Q: The target is Minor tail protein, with this sequence: MAGAADAFKIAAVEAIGALGGLISLHSGDPGTTGANEISGGSYSRLTTTWGSGAIVSGGPNNGKARIVGSTLQFNVPGGTSISYYSVRASNGTFLYARPLTPGVTLNADGVVDVTPEHVYDLETS

The starting nanobody, numbered sequentially along its chain, is: QWQLVESGGGLVQAGGSLRLSCTASGRLSDINAVGWYRQTAGNEREWVAYILSYGVTRYADSVKGRFTISRDNAKNTVYLQMNSLKPEDTAVYYCAASRRLILQRGNEAVYDSWGQGTPVTVSS

Modelled complex:
């Protein structure tokens, strides 16, 4: 059965993590520029620390490589919907976004815990 | 779809301890969060604690320092160790699980599955 070695998949997902770890939250699709970032209150971007890559055992991602970022505590103003996060280089440059499915909507000012992750596998045919 | 089963509830004297267990029928490695809630008659459920798939724990102020949440993925079980129990800890305790990567503390809507509850009574 053709595919990728575990070590290759782990190296690939760790390389994605090494691009940056500055996380922003978004109320809509950030596109390719980081659009729709939330604002207000004491919200600020936060930096995650990516862990080591590992192969997922079980579930829909079985056999894929995954890295997980340290959980971030965001202050979010009330009336805010969050449906995406973006990953940025340390200087703030937008790199990519991920959907939060499902997201959350806050009725009042609050704290949300976000745990960023990336899952990687090579496409097979 | 997980099914969650709580156990370990019962009657205990004030100052005593209990350990609640929440065992999942599916793999805990597929779950990003497991939380404990409690409810007294006539009241909304109150958030107690949660644990994320990578070991991060959060506690309500009313239980911090007395309760400890932990997980054993090999046994598909989350534990709530409750120490220094007080009569006001008397409630039905529920566990709940979520696949979500974003959690608002105390927001019940983020949980996909709930257990049936285990009663805890702390006598004075």
């Amino acid at each position: 059965m053709a595919g990728a070695a575990d070590a290759f998949k782990i190296a690939a997902v760790e390389a994605i993590g090494a691009l940056g770890g500055l996380i922003s939250l978004h109320s809509g699709d950030p596109g390719t520029t980081g659009a729709n970032e939330i604002s207000g209150g004491s919200y600020s971007r936060l930096t995650t620390t990516w862990g080591s890559g590992a192969i997922v055992s079980g579930g829909p991602n079985n056999g894929k490589a995954r890295i997980v970022g340290s959980t971030l505590q965001f202050n979010v103003p009330g009336g805010t919907s969050i449906s995406y996060y973006s990953v940025r280089a340390s200087n703030g440059t937008f790199l990519y976004a991920r959907p939060l499915t499902p997201g959350v909507t806050l009725n009042a000012d609050g704290v949300v815990d976000v745990t960023p992750e990336h899952v990687y596998d090579l496409e097979t045919s | 779809q997980w099914q969650l089963v709580e156990s370990g509830g019962g009657l205990v004297q004030a100052g005593g301890s209990l350990r609640l267990s929440c065992t999942a029928s599916g793999r805990l490695s597929d779950i990003n969060a497991v939380g404990w809630y409690r409810q007294t008659a006539g009241n909304e459920r109150e958030w107690v604690a949660y644990i994320l798939s990578y070991g991060v724990t959060r506690y309500a102020d009313s239980v911090k320092g007395r309760f400890t949440i932990s997980r054993d993925n090999a046994k598909n079980t989350v534990y709530l160790q409750m120490n220094s129990l007080k009569p006001e800890d008397t409630a039905v305790y529920y566990c709940a699980a979520s696949r979500r990567l974003i959690l608002q503390r105390g927001n019940e809507a983020v949980y996909d599955s709930w257990g049936q509850g285990t009663p805890v009574t702390v006598s004075s």

A: All structures and binding outcomes discussed here are computational predictions, not measurements.

Q: What does L101A do in the binder's CDR3?

A: L101 makes a backbone-to-backbone hydrogen bond with target T115 and rests against target E117. The mutant ranks lower than the starting design, which remains the incumbent. It cannot be placed reliably on the target. Alanine can form the same backbone bond, so the likely loss is leucine's hydrophobic bulk.

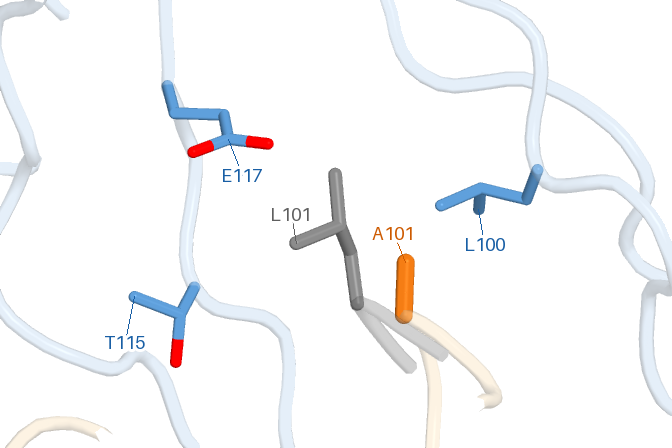
L101A with target L100, T115 and E117, showing the old side chain in gray, the new one in orange and target residues in blue. Only one of the repeated predictions is pictured each time, with dashes for its possible hydrogen bonds; the discussion ignores those that don't recur across predictions.

Q: And L101I, replacing that same leucine beside target T115 and E117?

A: The predicted effect is neutral, and leucine stays. The binder shifts, leaving I101 just grazing target D113. A hydrophobic side chain of similar size seems tolerable, even though the original contacts are not preserved.

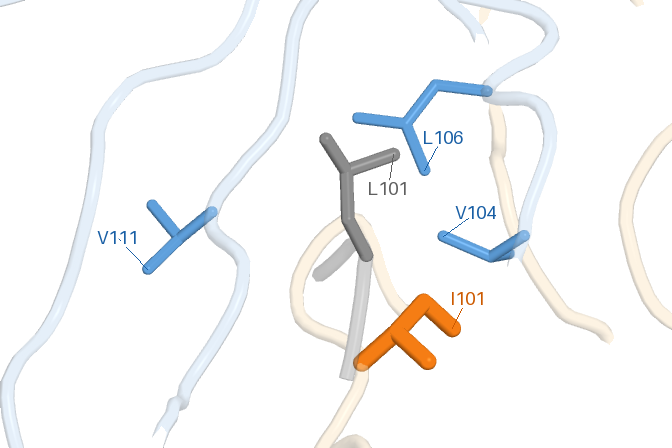
L101I with target V104, L106 and V111, the old binder overlaid on the new pose.

Q: What about R100W, next door in CDR3?

A: R100 lies against target P102 and hydrogen-bonds to the backbone of target G103. The mutation is expected to hurt. No dependable pose emerges, but one possibility is that a large, rigid ring is harder to accommodate against this target loop than flexible arginine.

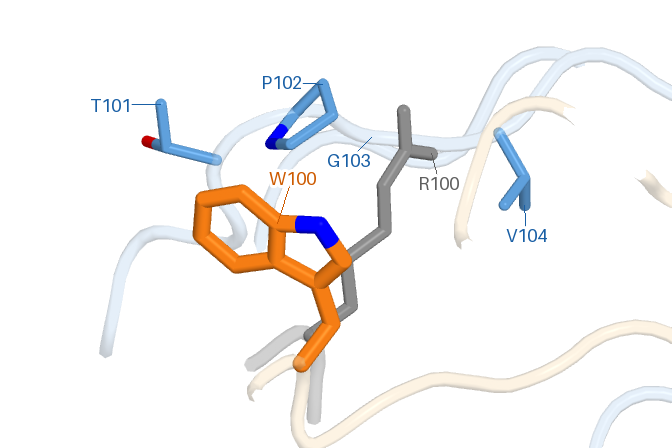
R100W with target T101, P102, G103 and V104.

Q: How does L103K fare in the same binder loop?

A: L103 pairs its backbone with that of target D113. Predicted binding is weaker with lysine, and the mutant's placement is uncertain. A backbone bond alone doesn't explain a side-chain preference. Leucine may help hold CDR3 in a shape that can pair with the target strand.

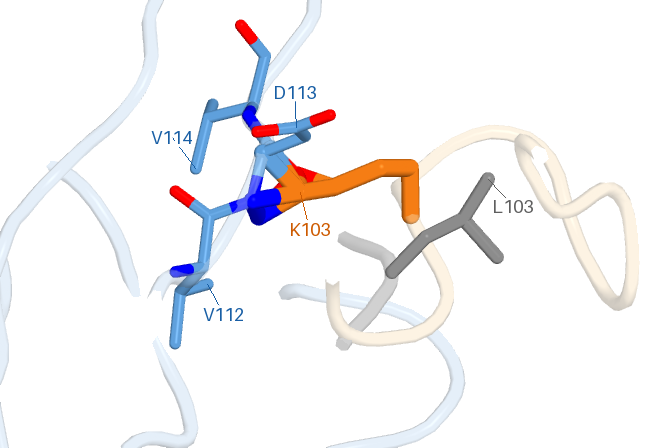
L103K with target V112, D113 and V114.

Q: Binder V110, also in CDR3, only brushes target V104. What happens with V110L?

A: This mutant scores above the starting design and becomes the incumbent. L110 now sits against target V104. Leucine is one carbon longer than valine, and that reach probably turns a marginal encounter into a useful hydrophobic contact.

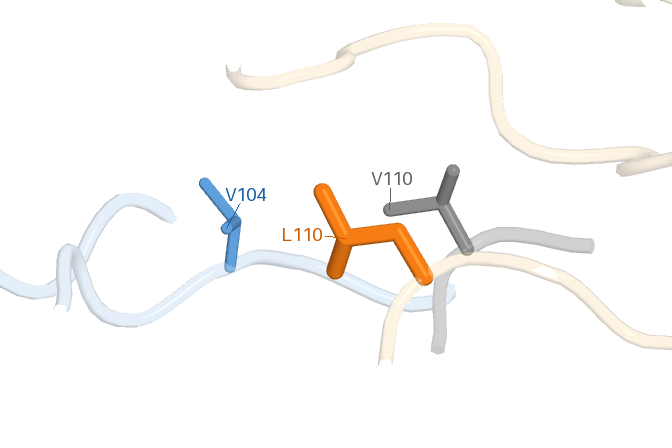
V110L with target V104.

Q: With L110 in place, what does S53I do in CDR2?

A: S53 has no consistent contact with the target. The mutant ranks about level with the incumbent, so serine stays. Isoleucine finds no lasting partner either, which may be why exchanging a small polar group for a larger hydrophobic one matters so little.

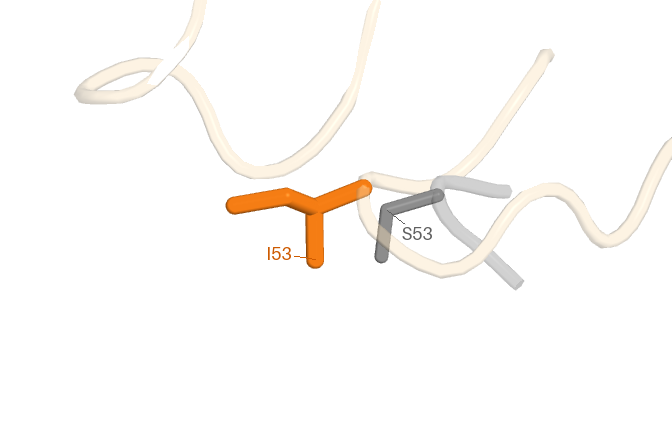
S53I, with no target residue near enough to draw.

Q: What about R58L, further along CDR2?

A: R58 leans on target Q73 and D113 and forms a salt bridge with the latter. The predicted effect is strongly negative, and no trustworthy pose remains. Leucine cannot pair with an acidic side chain, so losing the charge partner for target D113 is the likely cause.

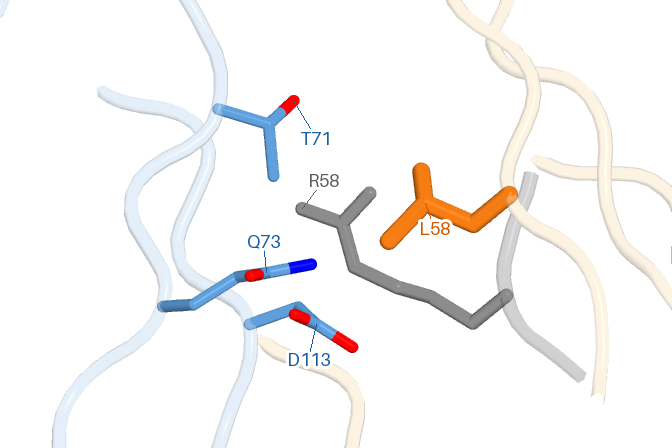
R58L with target T71, Q73 and D113.

Q: Back in CDR3, how does Q104S compare?

A: In the incumbent, Q104 nestles against target L106 and V112, with hydrogen bonds to target N107 and the backbone of target A108. The mutant ranks lower. S104 only skims target V111 and V112, and binder Y54 loses its contact with target T115. Serine is polar too, but probably too short to reach glutamine's partners.

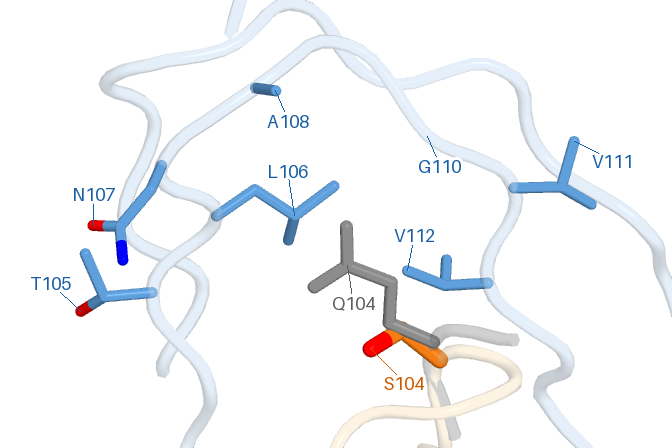
Q104S with target L106, N107, A108, V111 and V112.

Q: And R105F, at the following binder position?

A: R105 hydrogen-bonds to target Q73, lies along target V111 and makes a salt bridge with target D113. Predicted binding is much weaker, with no reliable arrangement of the complex. Phenylalanine could offer a nonpolar surface but replaces neither polar interaction. As with binder R58, this suggests that positive charge near target D113 matters.

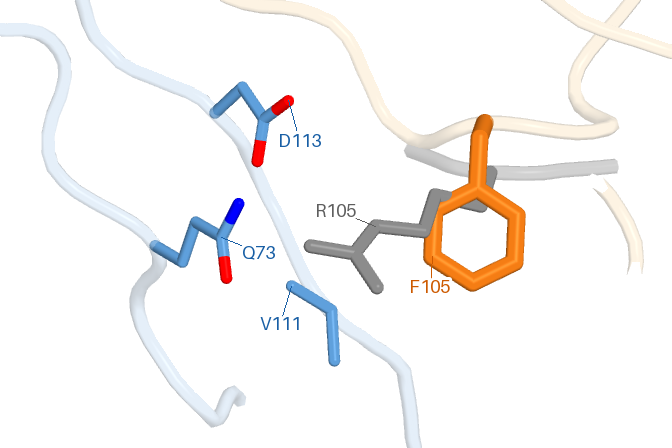
R105F with target Q73, V111 and D113.

Q: Y54F removes a hydroxyl from CDR2. What follows?

A: Y54 rests on target V68 and T115 in the incumbent. The mutant scores far below it and cannot be positioned with confidence. Those contacts don't explain the drop, since phenylalanine keeps the ring. A hydrogen-bonding group may be important here, and Y54 does bond to target R66 in the starting design.

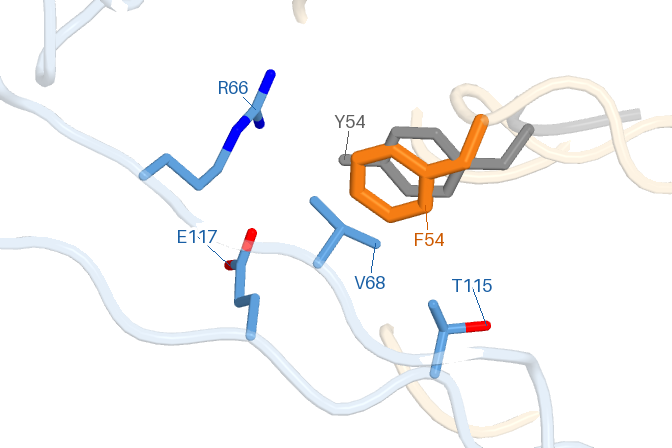
Y54F with target R66, V68, T115 and E117.

Q: R100A trims the CDR3 arginine that touches target P102 and bonds to the backbone of target G103. How does it rank?

A: Far higher, making it the new incumbent, with V110L retained. A100 has no persistent target contact, but the binder repositions. The backbone of binder S29 gains a hydrogen bond to target R66, as does binder N32, and binder Y54 trades target T115 for target G51. Meanwhile, binder Q104 lets go of target L106 and A108.

Taken with R100W, this suggests that bulk at binder position 100 obstructs a more favorable pose. A residue can make plausible contacts and still cost more than it contributes.

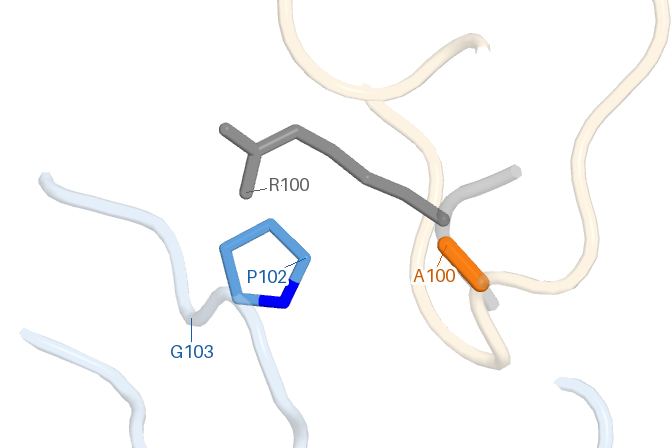
R100A with target P102 and G103.

Q: On that background, what does L103D do?

A: Binder L103 still shares a backbone hydrogen bond with target D113. The mutation is expected to hurt badly, and it yields no convincing pose. Aspartate might repel target D113, but lysine also ranks lower here, so the broader inference is that this position prefers a hydrophobic side chain to either charge.

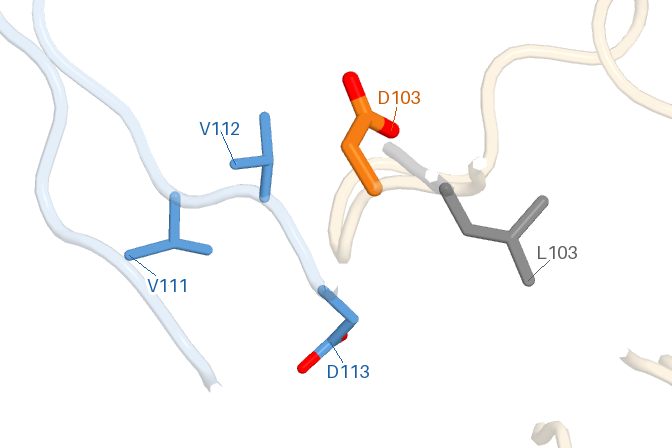
L103D with target V111, V112 and D113, the mutant overlaid on the earlier design's pose.

Q: What about L110D, where the binder's leucine sits against target V104?

A: The predicted effect is large and negative. D110 hardly reaches target V104. Binder A100 and I102 pick up contacts with target P102 and G103, respectively, but the bonds from binder S29 and N32 to target R66 disappear, along with binder Y54's contact with target G51. A short, charged side chain is probably a poor partner for valine, consistent with the benefit of leucine's nonpolar reach.

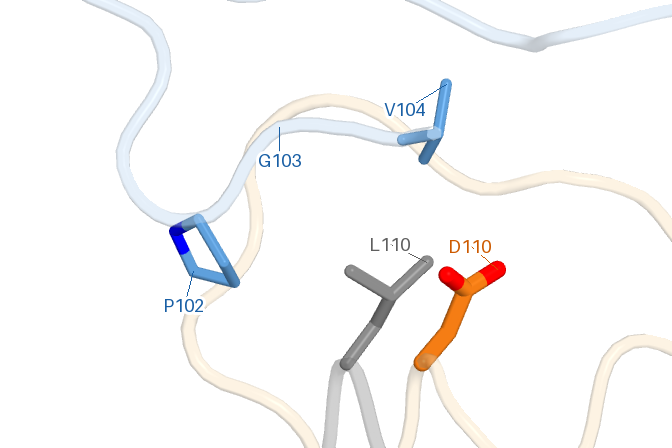
L110D with target P102, G103 and V104.

Q: How does L101A behave now that the binder carries A100 and L110?

A: L101 still has its backbone bond to target T115 and its contact with target E117. The mutant ranks far below the incumbent. The pose moves, and A101 meets target L100 instead. Binder Y54 leaves target G51 to touch target T115 and hydrogen-bond to target E117, while binder I102 gains target G103. Binder S29 and N32 lose their bonds to target R66.

Alanine is disfavored on both backgrounds, which suggests that a larger hydrophobic side chain helps seat CDR3.

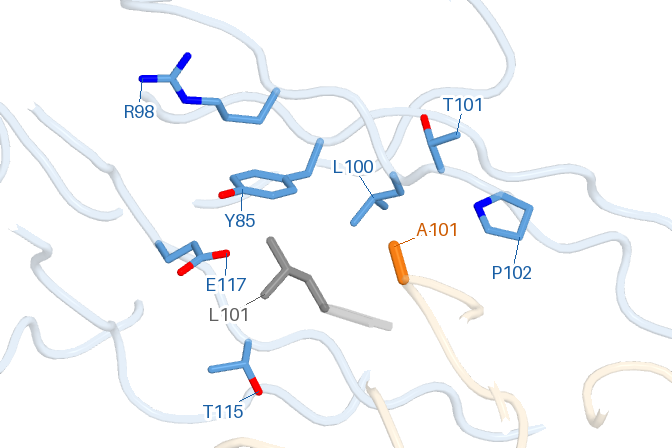
L101A with target Y85, R98, L100, T115 and E117.

Q: What does Y54D do in CDR2?

A: In the incumbent, Y54 lies against target G51, V68 and G69 and hydrogen-bonds to the backbones of the first two. Predicted binding is stronger, and this mutant takes over as the incumbent. D54 settles against target T71, hydrogen-bonding to both its backbone and its side chain. Binder L52 gains contact with target D113, while binder N32 loses its bond to target R66.

Together with Y54F, this suggests that hydrogen bonding matters more here than an aromatic ring, although the two mutations sit on different backgrounds.

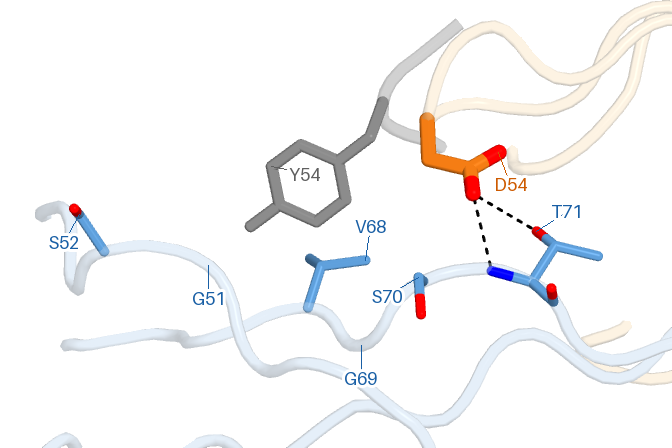
Y54D with target G51, V68, G69 and T71.

Q: Which design ranks highest overall?

A: The one combining V110L, R100A and Y54D. It scores far above the starting design, and its interface is predicted with confidence. Its sequence is: QWQLVESGGGLVQAGGSLRLSCTASGRLSDINAVGWYRQTAGNEREWVAYILSDGVTRYADSVKGRFTISRDNAKNTVYLQMNSLKPEDTAVYYCAASRALILQRGNEALYDSWGQGTPVTVSS

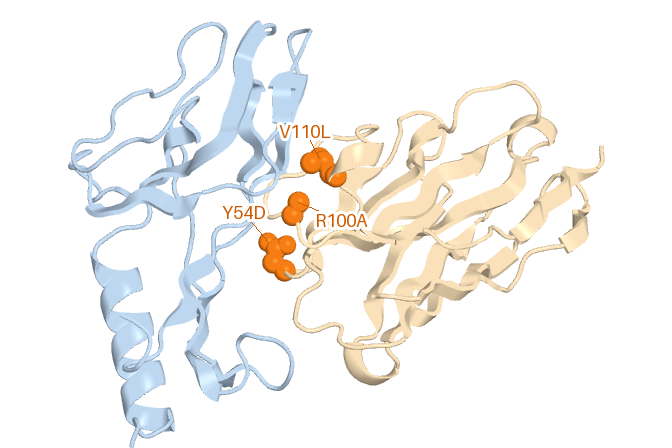
The whole final complex, with the target in pale blue, the binder in pale orange and the side chains changed by Y54D, R100A and V110L as orange spheres.

Q: So what does this target want from a binder?

A: The predictions favor a CDR3 that pairs its backbone with the target's, binder L101 with target T115 and binder L103 with target D113. Sizeable hydrophobic side chains suit both positions, with isoleucine tolerated at 101. Between them, binder I102 contacts a nonpolar patch of target I82, L100, V104, V112 and V114, though no mutant tests it. Leucine at binder 110 covers target P102 and V104, and a small residue is preferred at binder 100.

In CDR2, they favor a hydrogen-bonding side chain at 54, with aspartate facing target T71, and arginine at 58 for the salt bridge to target D113. Binder Y50, L52 and V56 add contacts around those target residues, and binder S29 in CDR1 bonds to target R66. Binder Q104 and R105 outrank their replacements, though neither is among the final design's main contacts.

On the binder, the predictions disfavor bulk at 100, alanine at 101, either charge at 103, serine at 104, aspartate at 110, phenylalanine at 54, and nonpolar replacements for the arginines at 58 and 105.